# Fitting an antibody to a mixed surface on mRNA interferase

The site on this mRNA interferase from Bacillales sets greasy side chains beside acidic groups and exposed loop backbone. An antibody must cover the former without leaving the latter short of hydrogen bonds. All structures and binding effects here are predictions and may be mistaken.

Target: MKRGDVYLADLSPVKGSEQGGKRPVVIIQNNTGNKYSPTVIVAAITGKINKAKIPTHVEIDADTYHLDMDSVILLEQIRTIDKKRLLERLTNLSEEKMKEVDNALAISVDLHPLT

Starting antibody Fv: VH: QVQLKQSGPGLVQPSQSLSITCTVSGFSLNEGRAHWVRQSPGKGLEWLGVIKGKRRPTYNTPFTSRLSINKDNSKSQVFFKMNSLQSNDTAIYYCARSDRFSYHIFPYWGQGTLVTVSA VL: DILLTQSPVILSVSPGERVSFSCRASQSEPRRVHWYQQRTNGSPRLLIKYDSYLEDGIPSRFSGSGSGTDFTLSINSVESEDIADYYCQQHSGGLLTFGAGTKLELK

Co-folded model of the target and the binder:
């Protein structure tokens, strides 16, 4: 399990506006944590029904990443989950795509260099 | 809703080739993966290979030299071809299909094609 | 290679009894095991996915459990329509394997 891997995960139970059920997630936790921690930090992935144009969303192409449909990573939908919730590894993202994820994540949690 | 219909049964002579067409309805060939599985008295259920999206198929190691899986998205068809059949290749051959994101489990199966390799 | 060993080969039970099917993986690498039912002259039918998730349309008398190397399918009250062969399945490294099956029969 490495940062940038995409897994099918069981996100139930949930509350309120959280998305539950089985859905893809991307691992955004550092690889030291991925090796030694019983938990992992993930961002939810959803199908691309309507094109979202907000800075916390990262598009992923189905053909490039061996998915069944074009999808969007939601960096505002971050969750720490137990590794037992991970059901199946689906694919992995390129370094270039993970740079887009890093930028969206920084925006989502308001991380800016002060200079 | 989702149906997988296989071409009919075959009597095959030793060293001949087997061809089976699996026609898929109610689902796009690009939204899942098509697998082939056979079942014989001697070996039970054996996974043979998979074709996915526009990627090259993956074959189980014993079959890589004689198995070819292809598809035609416009006809919603998956094609299975295996060469150099011998009597121990007598089996029921199934096409099976995964659901979205659950690529290695099979909620959908064809009716099976009985293939008998004569002695 | 990961082997799935199913036991026993045959289960004989009376209607209404609880029955359990065992599947053991040769290594702990498989994360998840799936279960299929196959009636005489039928295609395999998915029952349980990812160890314990009941497939839609499958009666609630079926359940799955287990982790690591040991996995169990259970029927809490056997019905005559449950007479079938039962197979476990796993995948690892892009390869899929099935167990040899357990036959369920009524006394």

Numbering is sequential along each chain. Antibody residues are marked VH or VL, and unmarked residues belong to the target. Each trial modifies the working design, the best so far, and is compared with it.

## The hydrophobic patch and its acidic neighbours

The first trial makes three replacements: F to Y at VH position 101, R to P at VL position 32 and Y to D at VL position 50. Computed binding goes down sharply. No reliable pose emerges, so explanations are tentative. Proline cannot supply the hydrogen bonds from VL R32 to the K84 and L86 backbone, and aspartate puts negative charge where VL Y50 bonds to E88. The starting antibody remains the working design.

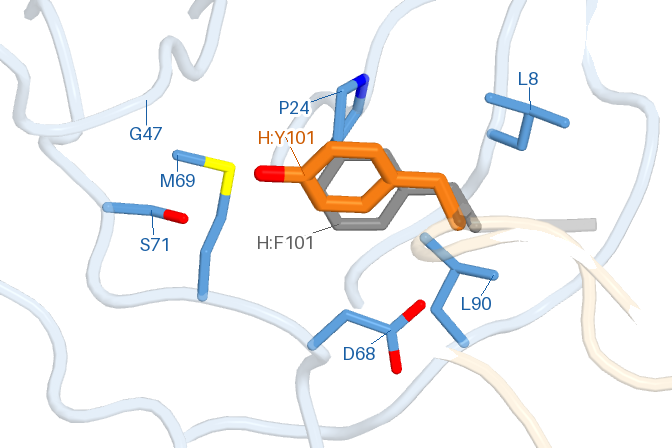
F to Y at VH position 101, overlaid on the earlier pose near target P24 and L90, with the old side chain gray, the new orange and target residues blue. Here and below, any dashes link polar atoms that lie close in one sampled model; the text counts only contacts that most of the models share.

Next come K to Y at VH position 52 and H to S at VH position 104. Predicted affinity rises. The tyrosine rests against H66, whereas the lysine had no lasting contact. The serine keeps the histidine's hydrogen bonding to E88 and also engages it through its own backbone. Either could explain the gain, and both enter the working design.

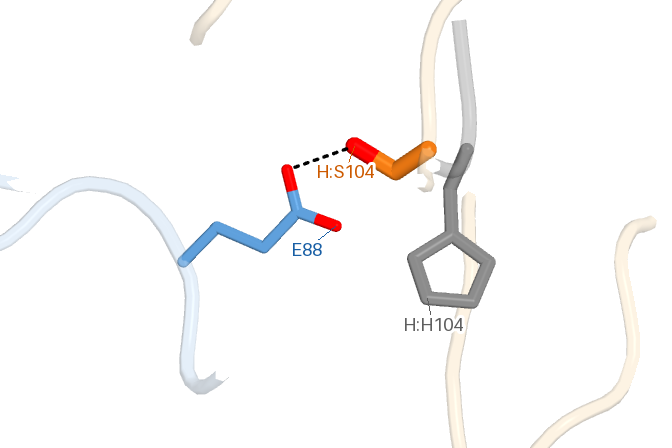
H to S at VH position 104, with target E88.

F to A at VH position 101, with S to F at VH position 102, brings a large predicted loss. The variant cannot be placed reliably. Alanine removes a ring that lay against P24, L67, M69 and L90, while the new phenylalanine may crowd L8 and E88. Neither is kept.

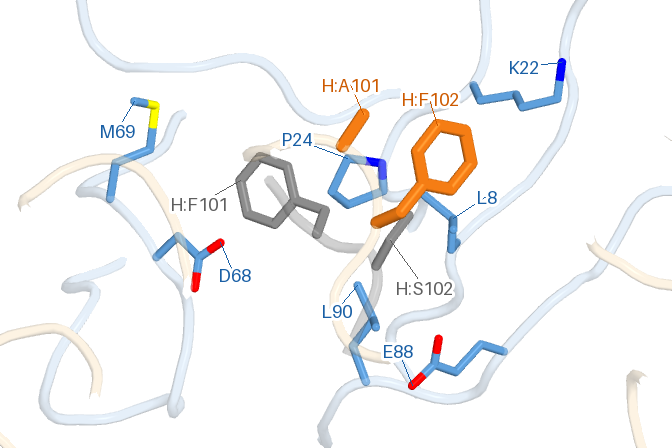
F to A at VH position 101 and S to F at VH position 102, with target L8, P24, E88 and L90.

Combining R to S at VH position 56 with Y to H at VH position 103 leaves computed binding about level. Neither residue at VH 56 holds the target. The histidine gives up the tyrosine's D68 contacts but retains L90 packing and a backbone bond to E88, while VH S102 gains a bond to E88. The working design stands.

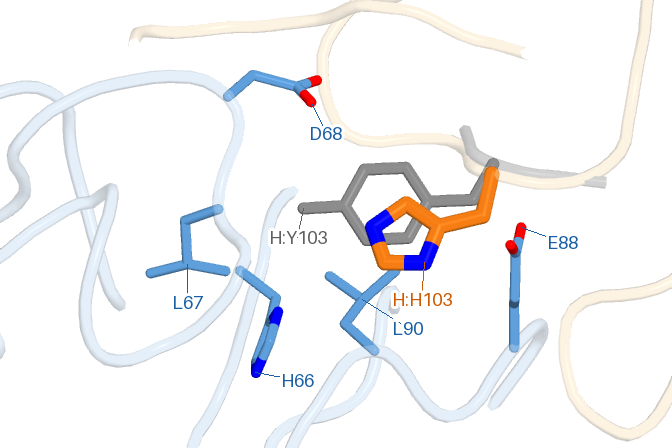
Y to H at VH position 103, with target D68, E88 and L90.

## The H66 loop and the adjoining patch

R to Y at VH position 55, F to L at VH position 101 and Y to W at VL position 50 together score below the working design. VH Y55 still meets H66 but no longer hydrogen-bonds to it. VH L101 only grazes a patch the phenylalanine covered, and VL W50 keeps hydrophobic contact but loses the E88 bond. Any of these may contribute, and all are dropped.

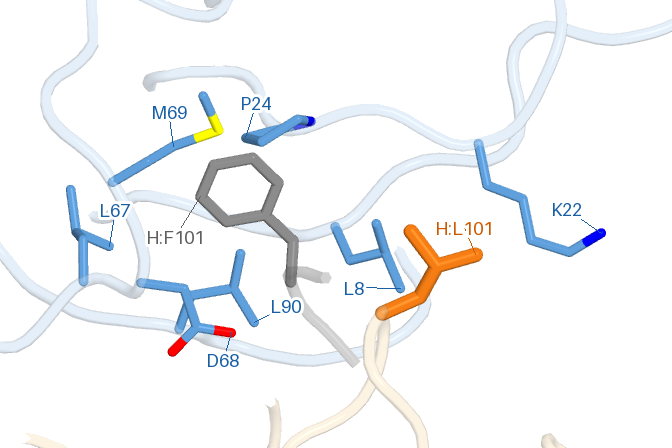
F to L at VH position 101, with target L8, P24, M69 and L90.

With E to N at VH position 31 and Y to W at VH position 52, predicted affinity holds roughly steady. The asparagine sits more closely against D68 than the glutamate did, but the tryptophan only brushes H66, and VH R33 loses a salt bridge to D68. These shifts may cancel, and the pair is not adopted.

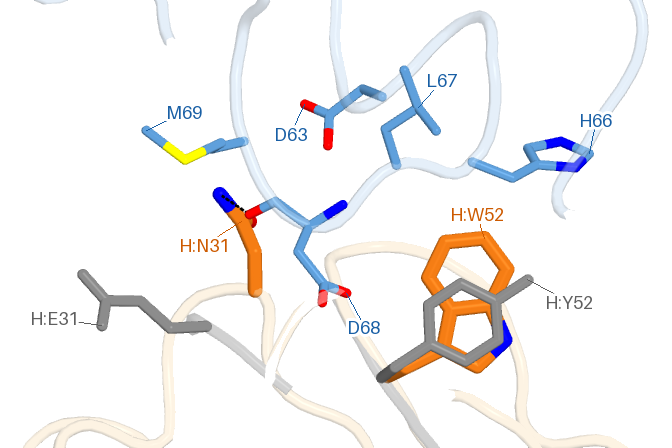
E to N at VH position 31 and Y to W at VH position 52, near target H66 and D68, with the old binder overlaid on the new pose.

The next trial joins three VH replacements: E to T at position 31, F to W at position 101 and Y to H at position 103. The result is a predicted gain. The tryptophan spans L8, P24, D68 and M69 and retains a backbone bond to D68. The histidine bonds to the backbone of H66 instead of D68, while the threonine stays peripheral. Since VH H103 appeared in a neutral trial, the broader ring at VH 101 is a plausible cause, though it is not isolated. All three carry forward.

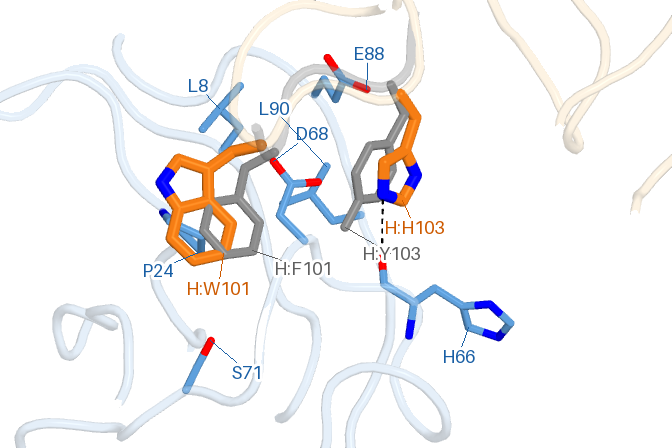
F to W at VH position 101 and Y to H at VH position 103, with target L8, P24, H66 and D68.

## The flanks around L87 and H66

When K to R at VL position 49 accompanies Y to S at VL position 50, computed binding goes down steeply. No dependable pose is found. Arginine preserves a positive charge near K22, and serine is probably too short to cover L87 and reach E88 as tyrosine does. Both are discarded.

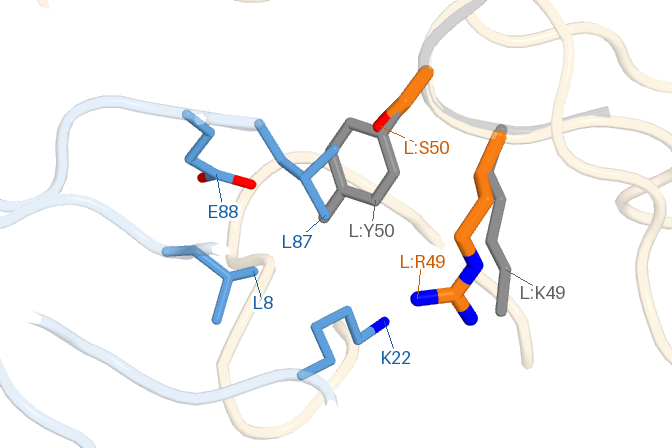
K to R at VL position 49 and Y to S at VL position 50, overlaid on the earlier pose near target K22, L87 and E88.

A VH set of R to G at position 55, R to N at position 56 and S to E at position 102 is expected to reduce affinity. Glycine forfeits the arginine's hold on D63 and H66, and the asparagine merely skims D63. The glutamate leans against L8 and lacks the serine's bond to E88, an unsuitable partner for another acid. The set is left behind.

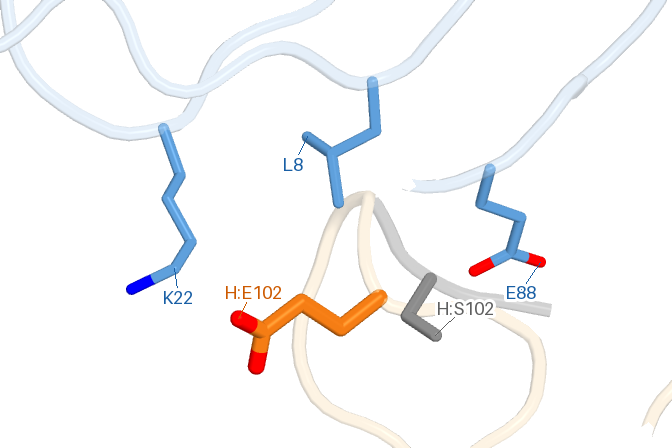
S to E at VH position 102, with target L8, K22 and E88.

Y to W at VH position 52, S to L at VH position 104 and R to L at VL position 32 score far below the working design. VH W52 touches H66 without the hydrogen bond that tyrosine makes in the working design, and VH L104 lets go of E88. VL L32 still meets L87 but cannot bond to the K84 and L86 backbone. Tryptophan at VH 52 was tolerated earlier, so the leucines are likelier causes. None is retained.

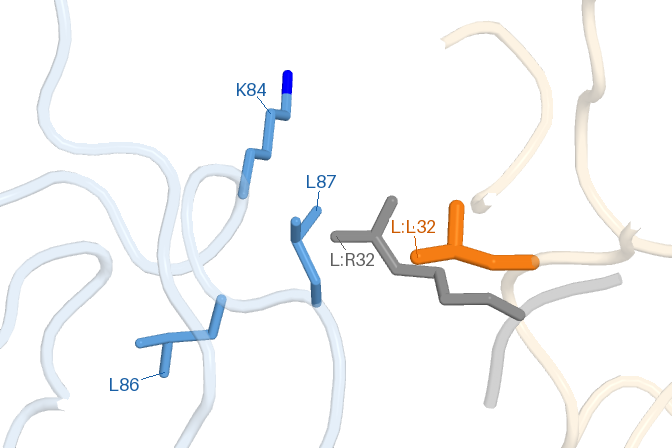
R to L at VL position 32, with target K84, L86 and L87.

Predicted affinity falls a long way with Y to L at VH position 52 and S to N at VH position 102. The leucine makes only glancing contact with H66, and the asparagine loses the serine's E88 bond. VH K54 also releases D63 and VH W101 leaves L8, suggesting wider disruption. The working design is unchanged.

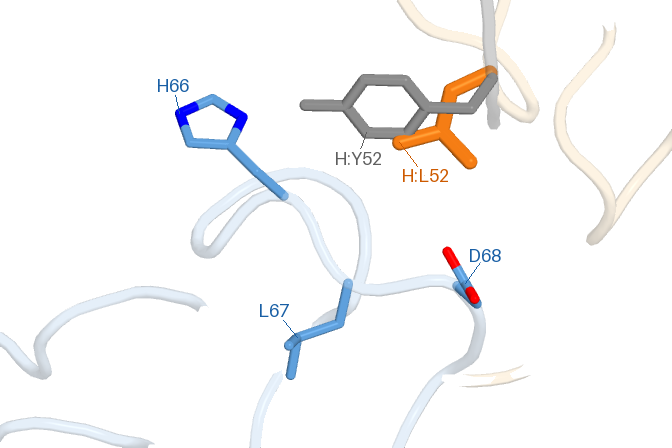
Y to L at VH position 52, with target H66, L67 and D68.

Pairing Y to Q at VH position 52 with S to D at VH position 104 gives a predicted loss. Glutamine stays against H66 but lacks the tyrosine's hydrogen bond. Aspartate keeps a backbone bond to E88 while bringing like charges together, probably at a cost. Both are set aside.

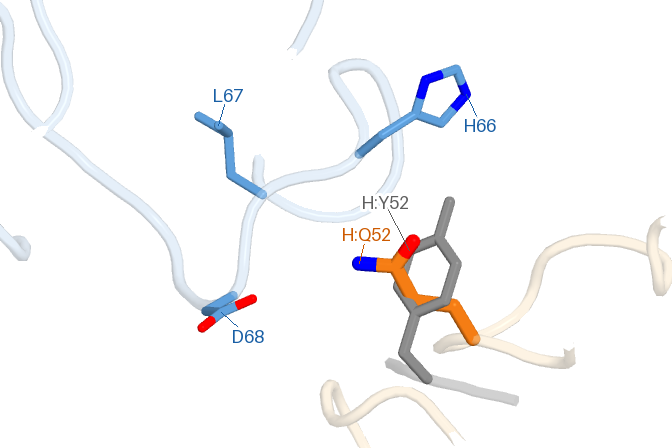
Y to Q at VH position 52, with target H66, L67 and D68.

## The surroundings of E88

P to A at VH position 107, with H to K at VL position 91, is expected to enhance affinity. Neither new residue makes lasting target contact, and of the old pair only the histidine grazed E88. VL Y50 regains L8 and VL K49 is no longer close to K22, but the contacts offer no clear explanation. Both replacements join the working design.

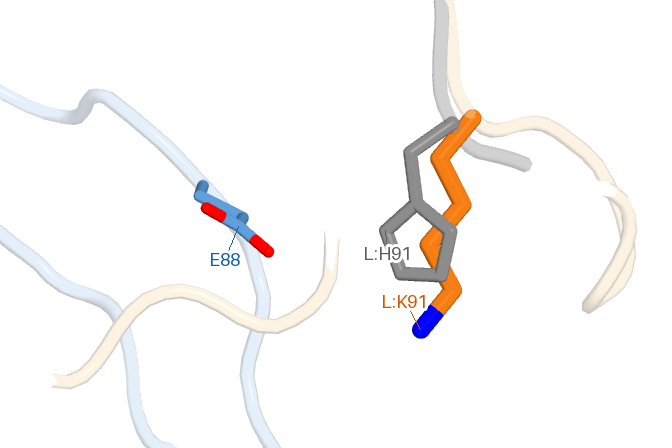
H to K at VL position 91, with target E88.

For S to T at VH position 102, S to N at VH position 104 and Y to H at VL position 50, the predicted loss is large. VH T102 loses the serine's E88 bond, and VH N104 bonds to E88 but no longer through its backbone. VL H50 keeps L87 and E88 yet misses L8. Even conservative changes seem to fit poorly here in combination, and none is kept.

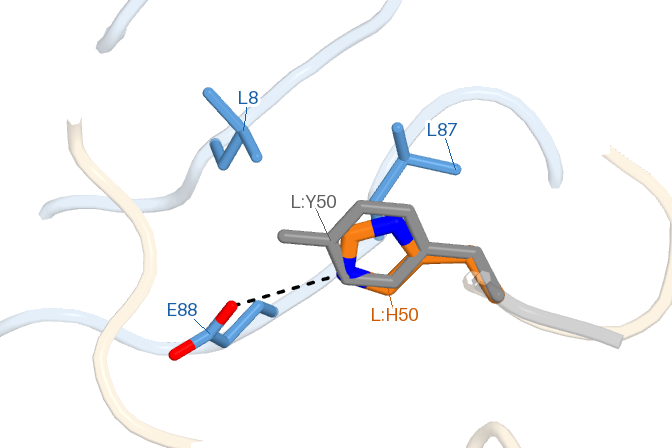
Y to H at VL position 50, with target L8, L87 and E88.

R to S at VH position 56, P to M at VL position 30 and R to E at VL position 31 score about the same as the working design. None of the old residues holds the target, and of the new ones only the glutamate brushes E88. VL K91 forms a salt bridge with E88, without net predicted benefit. These replacements are not carried forward.

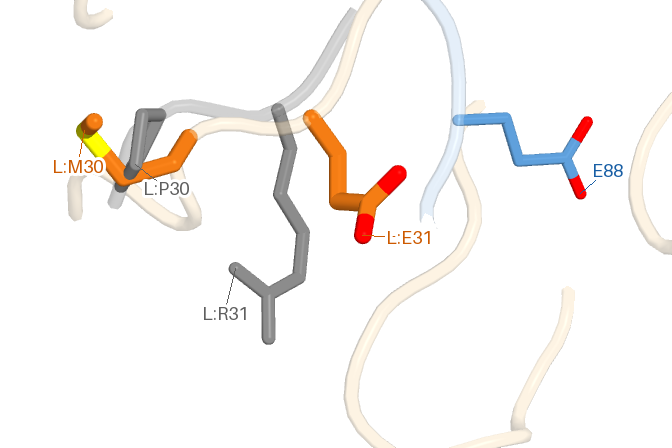
P to M at VL position 30 and R to E at VL position 31, with target E88.

## The whole interface

The best design carries VH T31, Y52, W101, H103, S104 and A107, plus VL K91. Its modelled pose is confident, and its predicted affinity is far above the starting antibody's.

Final design: VH: QVQLKQSGPGLVQPSQSLSITCTVSGFSLNTGRAHWVRQSPGKGLEWLGVIYGKRRPTYNTPFTSRLSINKDNSKSQVFFKMNSLQSNDTAIYYCARSDRWSHSIFAYWGQGTLVTVSA VL: DILLTQSPVILSVSPGERVSFSCRASQSEPRRVHWYQQRTNGSPRLLIKYDSYLEDGIPSRFSGSGSGTDFTLSINSVESEDIADYYCQQKSGGLLTFGAGTKLELK

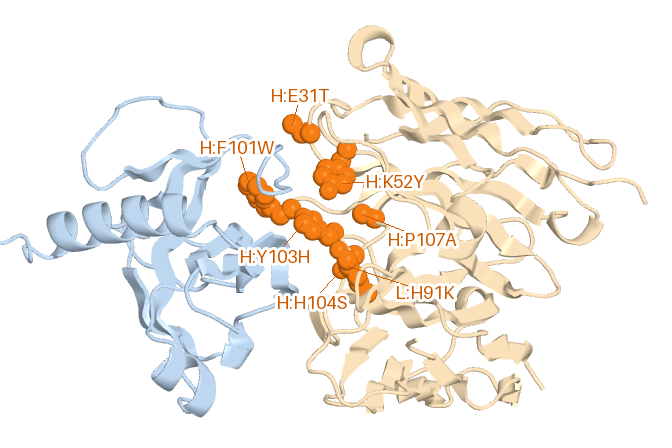
The final complex, with the target pale blue, the antibody pale orange and side chains that differ from the start as orange spheres.

Because replacements came in groups, each preference is an inference. The predictions favor a large aromatic at VH 101 across L8, P24 and M69, with VH H103 against L90. Around E88 they favor small hydroxyl side chains at VH 102 and 104, specifically serines, and tyrosine at VL 50, which combines hydrogen bonding with coverage of L8 and L87.

On one flank, an aromatic at VH 52 and arginine at VH 55 hold H66, with VH K54 beside D63. On the other, VL R32 bonds to the K84 and L86 backbone, and VL Y53 engages D10, K22 and L87. The predictions argue against shrinking VH 101, enlarging the serines, placing acids at VH 102, VH 104 or VL 50, and removing the arginines that bond to the target's backbone.